Minibinder design against a YhcH/YjgK/YiaL family protein

The site on this YhcH/YjgK/YiaL family protein from Oscillospiraceae mixes aromatic rings with acidic side chains and lysines, spread over strands, loops and short helical stretches. A binder has to cover the rings without stranding the charged groups beside them. Every structure and effect on binding described here came from computational prediction, and none was measured.

Target sequence: MIFDKIANISRYCGLNPNLDLAFEYIEKHLDKMPNHIDLNGTDVYGNVFTYDTVPDEDSFFEAHAEFADIHIMRAGIERIAVSDISVLEIDEAHSDCDFWAMHGPEEVSIVLSPGSFLVVLPGDAHKLKMQIEESAAVTKSVFKVKMK

Starting minibinder, 93 residues: MSEEERERAREIAEEAREIIREIIREARRHRRRGNKLRLVYSYGFSFFATSEEELARNLFLFLTSFEDFSFEVNEDGSIYLYVGGRRIHLRMV

Predicted structure:
């Protein structure tokens, strides 16, 4: 996983050409992202989401085998947990859409806020949408990046 | 925004509402089976919602981001969305 300030995003260029497409876009368009972003067809794209954060018990871990996620908080704050898939148990497997639902312990907990970004790679299970003290509205852009 | 752009935006919004009605119908069947509200937009992308309103709102944001699209409803209640020469499969999981 990568968790850093967006101002530092260029530190991570050169790791993967598809990640670089997303990082370069984010660096140049942070204040003016459209709701849907097409950078490379089905391989690199992004969407905006709006929701209210929820109690921990209403969330779950999800994981992907082929895609990384880049989370960009545009407004509000969200608690996100990350664990290696090896410490979790699979509840549902939907391999035809690159999606697994899982449960288990939280190895890492972060607070995602505007000005920071989170990258979860294949094998980084992530538990999303969690409130910190109380439910709050968020606007978040998520990029999907196919890892070669 | 020009008058032509406003009319096109109204047309896209109406088409989006049709798709949303179909997805919500499928979401209700999905919930009756005890399942969570999880929508796959494309291969590798999913969104879980905690309410029908949240699901509908985020679908509206997604669909109204396009200037033109068409769709078809599959026998299983999922949607094929045709946009920009691509087919996006919208389905509940």
């Amino acid at each position: 996983m990568i968790f850093d300030k967006i101002a530092n995003i260029s530190r991570y260029c050169g790791l993967n050409p598809n990640l670089d497409l997303a990082f370069e876009y984010i660096e140049k368009h942070l204040d003016k992202m459209p709701n849907h972003i097409d950078l490379n067809g089905t391989d690199v794209y992004g969407n905006v989401f709006t929701y209210d954060t929820v109690p921990d018990e209403d969330s779950f871990f999800e994981a992907h085998a082929e895609f990384a996620d880049i989370h960009i908080m545009r407004a509000g704050i969200e608690r996100i947990a990350v664990s290696d898939i090896s410490v979790l148990e699979i509840d549902e497997a939907h391999s035809d859409c690159d999606f697994w639902a899982m449960h288990g312990p939280e190895e890492v907990s972060i607070v995602l806020s505007p000005g920071s970004f989170l990258v979860v790679l294949p094998g980084d299970a992530h538990k999303l949408k969690m409130q910190i003290e109380e439910s709050a509205a968020v606007t978040k852009s998520v990029f999907k990046v196919k890892m070669k | 925004m020009s008058e032509e752009e406003r009319e096109r935006a109204r047309e896209i919004a109406e088409e989006a509402r049709e798709i949303i009605r179909e997805i919500i119908r499928e979401a209700r069947r999905h919930r009756r089976r005890g399942n969570k509200l999880r929508l796959v937009y494309s291969y590798g992308f999913s969104f879980f919602a905690t309410s029908e309103e949240e699901l509908a709102r985020n679908l509206f944001l997604f669909l109204t981001s396009f200037e033109d699209f068409s769709f078809e409803v599959n026998e299983d209640g999922s949607i094929y969305l045709y946009v920009g020469g691509r087919r996006i499969h919208l389905r509940m999981v």

In the starting model, the binder's first two strands and their connecting loop met target Phe49, Phe60 and Phe99. Its second helix ran past target His36 and the stretch from Asn47 to Tyr51. Each step made one or more swaps in the template, meaning the best design so far, and was compared with it.

Step 1. For binding to the target, G44T+N58Y was predicted to be highly detrimental. Binder Gly44, in the loop, had made a backbone hydrogen bond to target Lys144, while Asn58, in the second helix, had rested on target Phe49 and bonded to the backbone of target Thr50. The variant could not be placed reliably, so its contacts were unknown. Threonine may have strained the loop, or tyrosine may have crowded the helix face. The pair was dropped.

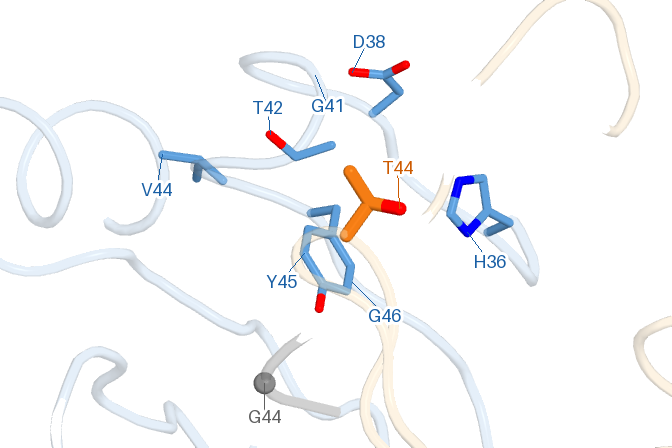
G44T laid onto the earlier design's pose near target His36, Thr42 and Tyr45, with the old side chain gray, the new one orange and target residues blue. These views use one predicted model apiece and draw its polar contacts as dashes; the text follows the consensus of the predictions, so the two can differ.

Step 2. Once R86A was in the sequence, predicted affinity was essentially unchanged. Binder Arg86, on the fifth strand, had only grazed target Asp38, Gly41 and Thr42, and alanine still brushed Thr42. The long side chain apparently contributed little in this pose. The template stayed.

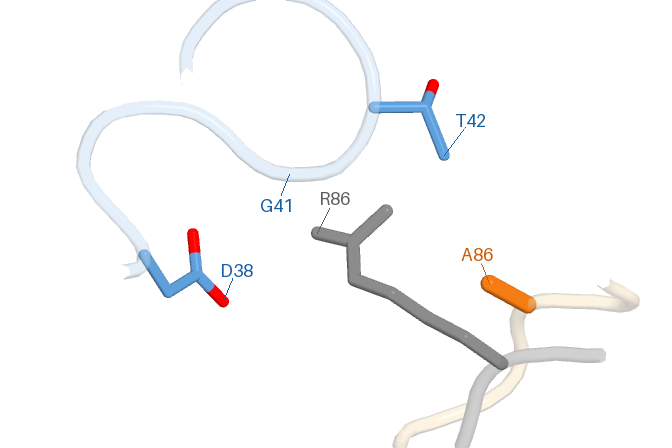
R86A beside target Asp38, Gly41 and Thr42.

Step 3. The modelled interaction of the R91Q variant kept about the strength of the template. Binder Arg91, also on the fifth strand, had formed a salt bridge with target Asp96, whereas neutral glutamine only skimmed target Cys97. The bridge therefore seemed dispensable, as ion pairs exposed to water often are. The swap was not kept.

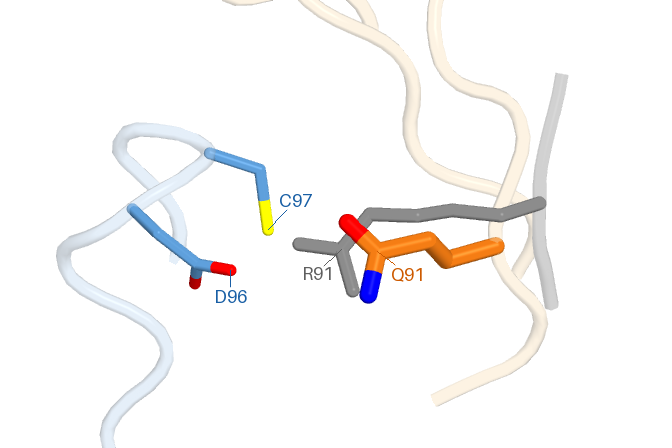
R91Q beside target Asp96 and Cys97.

Step 4. R57G was predicted to be neutral for binding. Binder Arg57, in the second helix, had hydrogen-bonded to both the side chain and backbone of target Thr50, and glycine made no lasting contact. Those bonds may have barely repaid the cost of immobilizing a flexible arginine. The template kept Arg57.

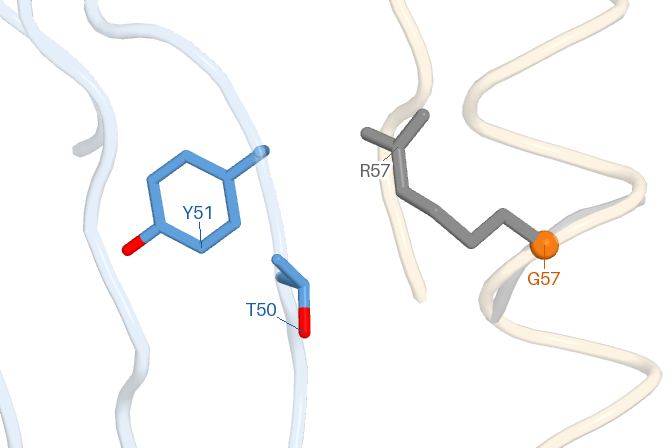
R57G beside target Thr50 and Tyr51.

Step 5. With R91K in place, expected affinity stayed about the same. Lysine preserved the binder's salt bridge to target Asp96 and added packing on target Cys97. Since arginine, glutamine and lysine all fared alike, the position appeared tolerant of long polar side chains, charged or not. The template was unchanged.

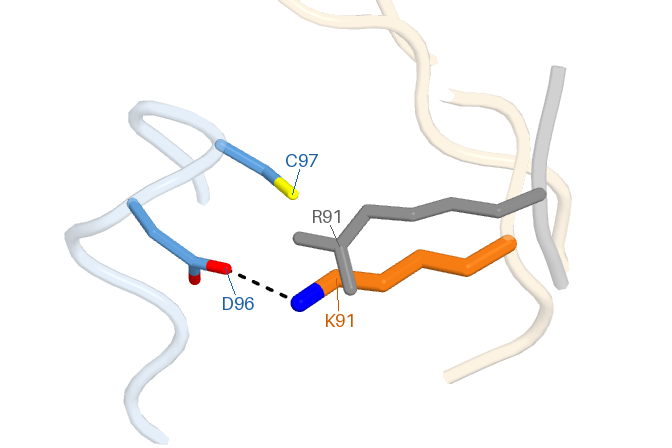
R91K beside target Asp96 and Cys97.

Step 6. The G44W variant roughly matched the template in predicted strength. Binder residue 44 gave up its backbone bond to target Lys144, but tryptophan packed on target His36 and Tyr45 and bonded to the backbone of target Gly41, while its own backbone bonded to target Tyr45 and Asn47. Nearby, binder Phe45 left target Lys144, and binder Ser46 lost target Glu62 and Phe99. Gains and losses seemed to cancel, and glycine was retained. Bulk at position 44 was thus unlikely to explain step 1 by itself.

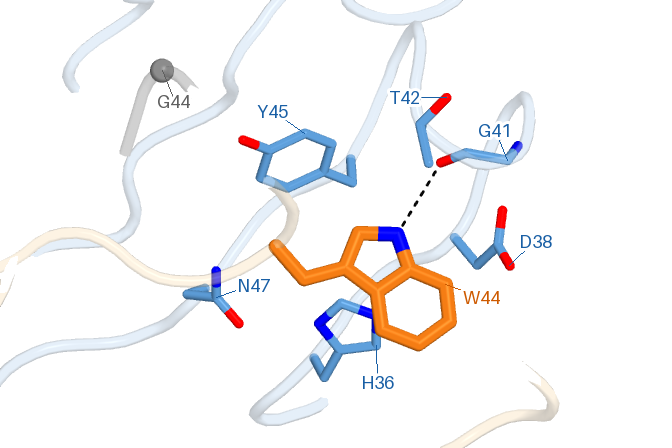
G44W near target His36, Gly41, Tyr45 and Asn47, with the old binder laid onto the new pose.

Step 7. For predicted binding, F66H+R86A was strongly detrimental. At binder loop position 66, histidine packed on target His36 just as phenylalanine had, and Ala86 again only brushed target Thr42. Because R86A alone had been neutral, suspicion fell on F66H or the combination. A more polar ring might have been costlier to bury, but the contacts did not explain the loss. Neither swap was kept.

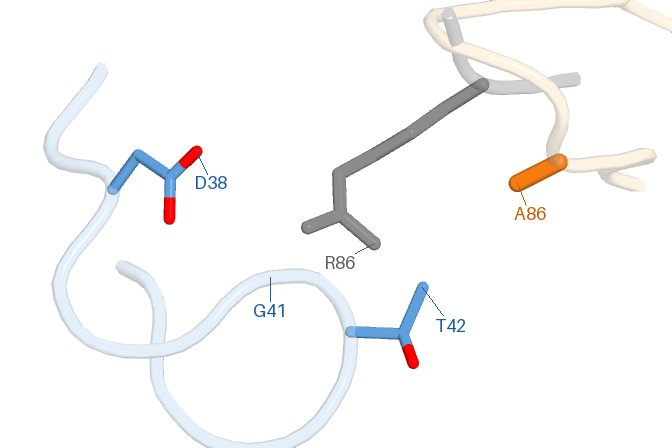
R86A, one of the two swaps, beside target Asp38, Gly41 and Thr42.

Step 8. Once F62Y was in the sequence, predicted affinity was higher. Binder residue 62, in the second helix, packed on target Asn47 both before and after. A hydroxyl plausibly suited the surroundings of this polar amide, though no new hydrogen bond appeared to account for the gain. The variant became the template.

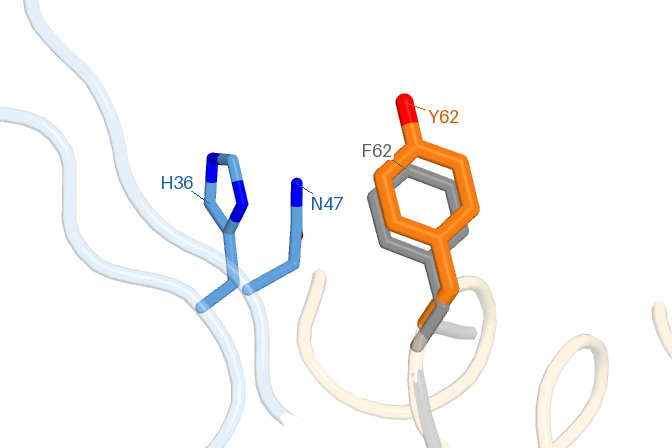
F62Y beside target His36 and Asn47.

Step 9. The L37R variant lost predicted strength against the template. Binder Leu37, on the first strand, had had no stable partner, and arginine reached target Asp58 to form a salt bridge. However, binder Arg38 lost its bridge to target Glu92, and binder Val40 came off target Cys97 and Phe99. The new ion pair, even with added contacts from binder Leu61 and Arg91, apparently did not repay this disturbance of the strand. Leucine stayed.

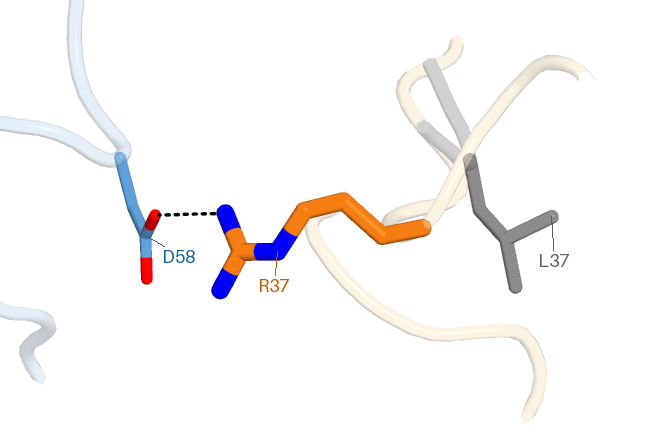
L37R near target Asp58, with the old binder laid onto the new pose.

Step 10. V40T was computed to be detrimental to binding. Binder Val40, on the first strand, had packed on target Cys97 and Phe99, and threonine kept only Cys97. Neighboring contacts were reshuffled, with binder Arg38 leaving target Phe60 and binder Tyr43 gaining target Phe67. Threonine is shaped much like valine, so the likely cost was putting a hydroxyl against a nonpolar patch. The swap was discarded.

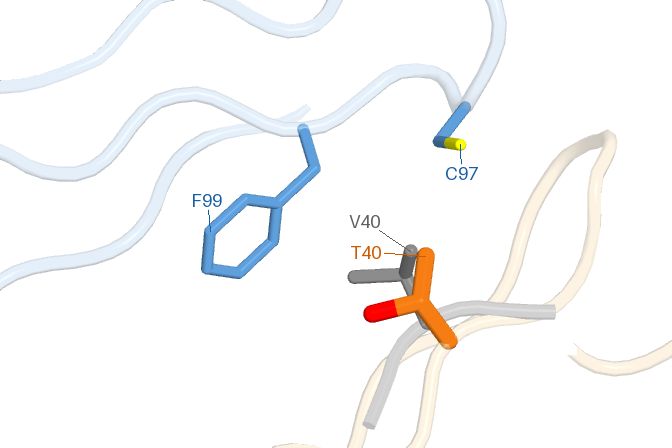
V40T beside target Cys97 and Phe99.

Step 11. With R38F+S65G in the sequence, expected affinity rose. Binder Arg38 had lain on target Phe60 and Phe99 and paired with target Glu92, yet the phenylalanine replacing it found no regular partner. In the second helix, Ser65 had packed on target His36, and glycine made a backbone hydrogen bond to it instead. The binder shifted so that its Leu37 met target Phe60 and its Leu39 met Phe60 and Phe99, while its Val40 left Cys97 and Phe99. Seating leucines on those rings may have driven the gain, but neither swap could be credited alone. Both entered the template.

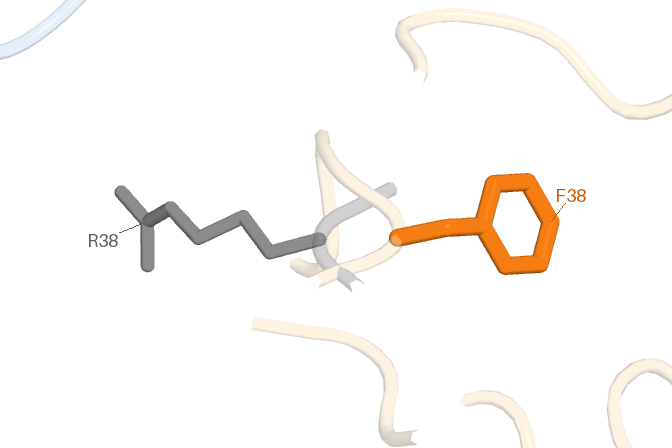
R38F, with the old binder laid onto the new pose and no target residue close enough to be drawn.

Step 12. The modelled interaction of Y41P+L61V was far weaker than the template's. Binder Tyr41, on the first strand, had covered target His94, Cys97 and Phe99, and proline reached only Phe99. In the second helix, Val61 kept the backbone bond to target His36 but traded leucine's packing on target Val48 and Phe49 for target Asn35. Proline tends to disrupt strands and valine is a poor helix former, so either could have hurt shape as well as packing. The pair was rejected.

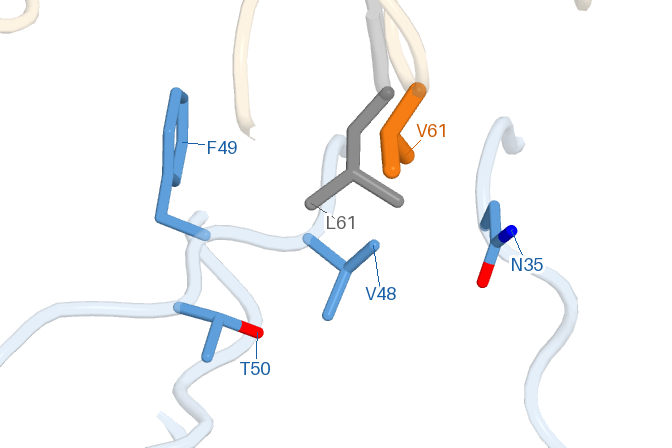
L61V near target Asn35, Val48, Phe49 and Thr50.

Step 13. For binding, E54Y was predicted to be severely detrimental. Binder Glu54, in the second helix, had packed on target Tyr51 and formed a salt bridge with target Lys129. No trustworthy pose emerged for the variant. Tyrosine removed the charge and added a bulky ring, and either change could have been responsible. The template kept glutamate.

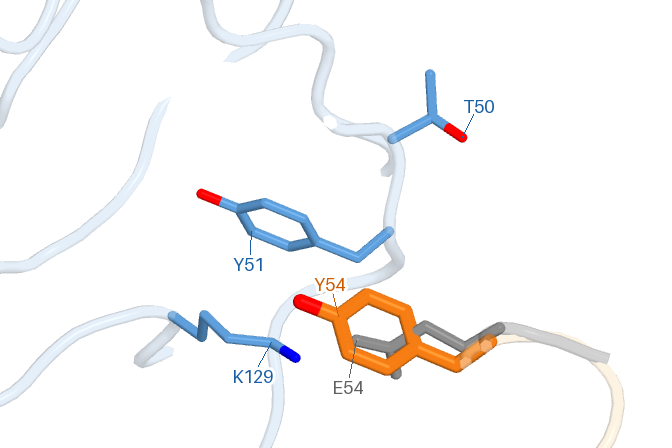
E54Y laid onto the earlier design's pose near target Thr50, Tyr51 and Lys129.

Step 14. Once A49V+R91H was in the sequence, computed affinity was lower. Binder residue 49, on the second strand, only grazed target Lys129 as either alanine or valine. Binder Arg91 had by now been paired with target Glu92, which histidine scarcely reached. Binder Glu54 also lost its bridge to Lys129 and sat near the like charge of target Asp52, and binder Leu61 left target Phe49. These indirect changes may have mattered, but could not be assigned to one swap. Both were dropped.

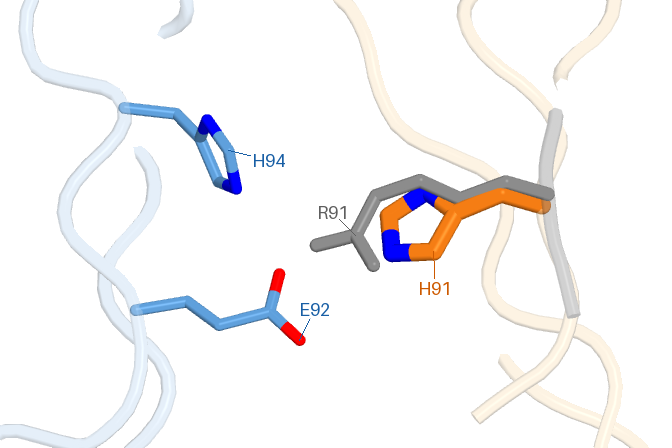
R91H beside target Glu92 and His94.

Step 15. The Y41V+Y62W variant lost strength against the template in the prediction. Binder Val41 held target Cys97 and Phe99 but no longer reached His94. Binder Trp62 left target Asn47 to pack on target Phe49 and bond to the backbone of target Val48. Binder Asn58 and Leu61 lost their packing on Phe49, perhaps displaced by the larger ring, and binder Leu39 lost target Phe60. The two effects could not be separated, and the template stayed.

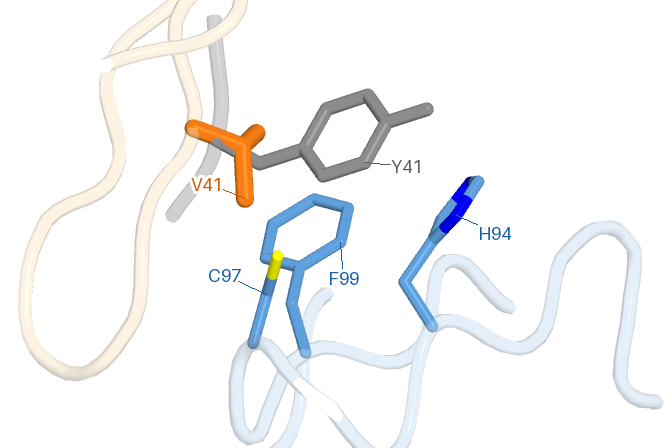
Y41V beside target His94, Cys97 and Phe99.

The best design overall was the template from step 11, carrying R38F+F62Y+S65G. It had a confidently modelled interface and was predicted to bind far better than the starting design.

Final sequence: MSEEERERAREIAEEAREIIREIIREARRHRRRGNKLFLVYSYGFSFFATSEEELARNLFLYLTGFEDFSFEVNEDGSIYLYVGGRRIHLRMV

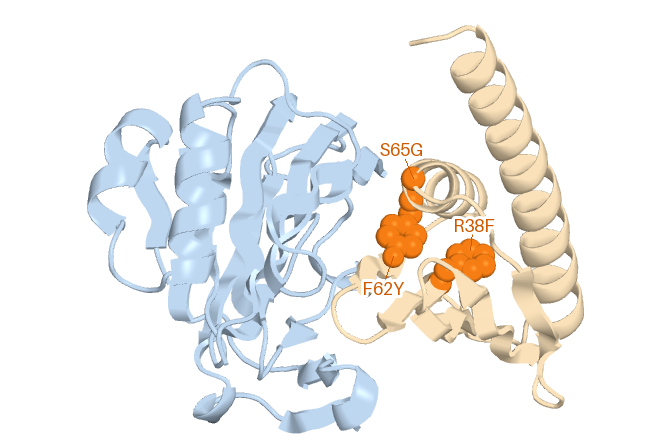
The final complex, with the target pale blue, the binder pale orange and side chains that differ from the start shown as orange spheres.

For this target, the predictions favored nonpolar and aromatic cover over two patches. Binder Leu37, Leu39 and Tyr41 spanned target Phe60, His94, Cys97 and Phe99, with binder Phe48 also on Phe60. Binder Phe45, Phe47, Asn58 and Leu61 gathered around target Phe49. Along the second helix, the favored residues were an acid at 54 facing target Lys129, tyrosine at 62 against target Asn47, and glycine at 65 by target His36, the last tested only together with Phe38. Binder Tyr43 added hydrogen bonds to target Glu66 and Lys146 but was never varied. Positions 44, 57, 86 and 91 tolerated single swaps in the starting design.

The predictions argued against arginine at binder position 37 and threonine at 40, both tested before the pose shifted, and against tyrosine at 54. With less certainty, since these swaps came in pairs, they also disfavored histidine at 66, smaller side chains at 41 and 61, and tryptophan at 62. New contacts were no reliable sign of better predicted binding when existing packing was lost alongside them.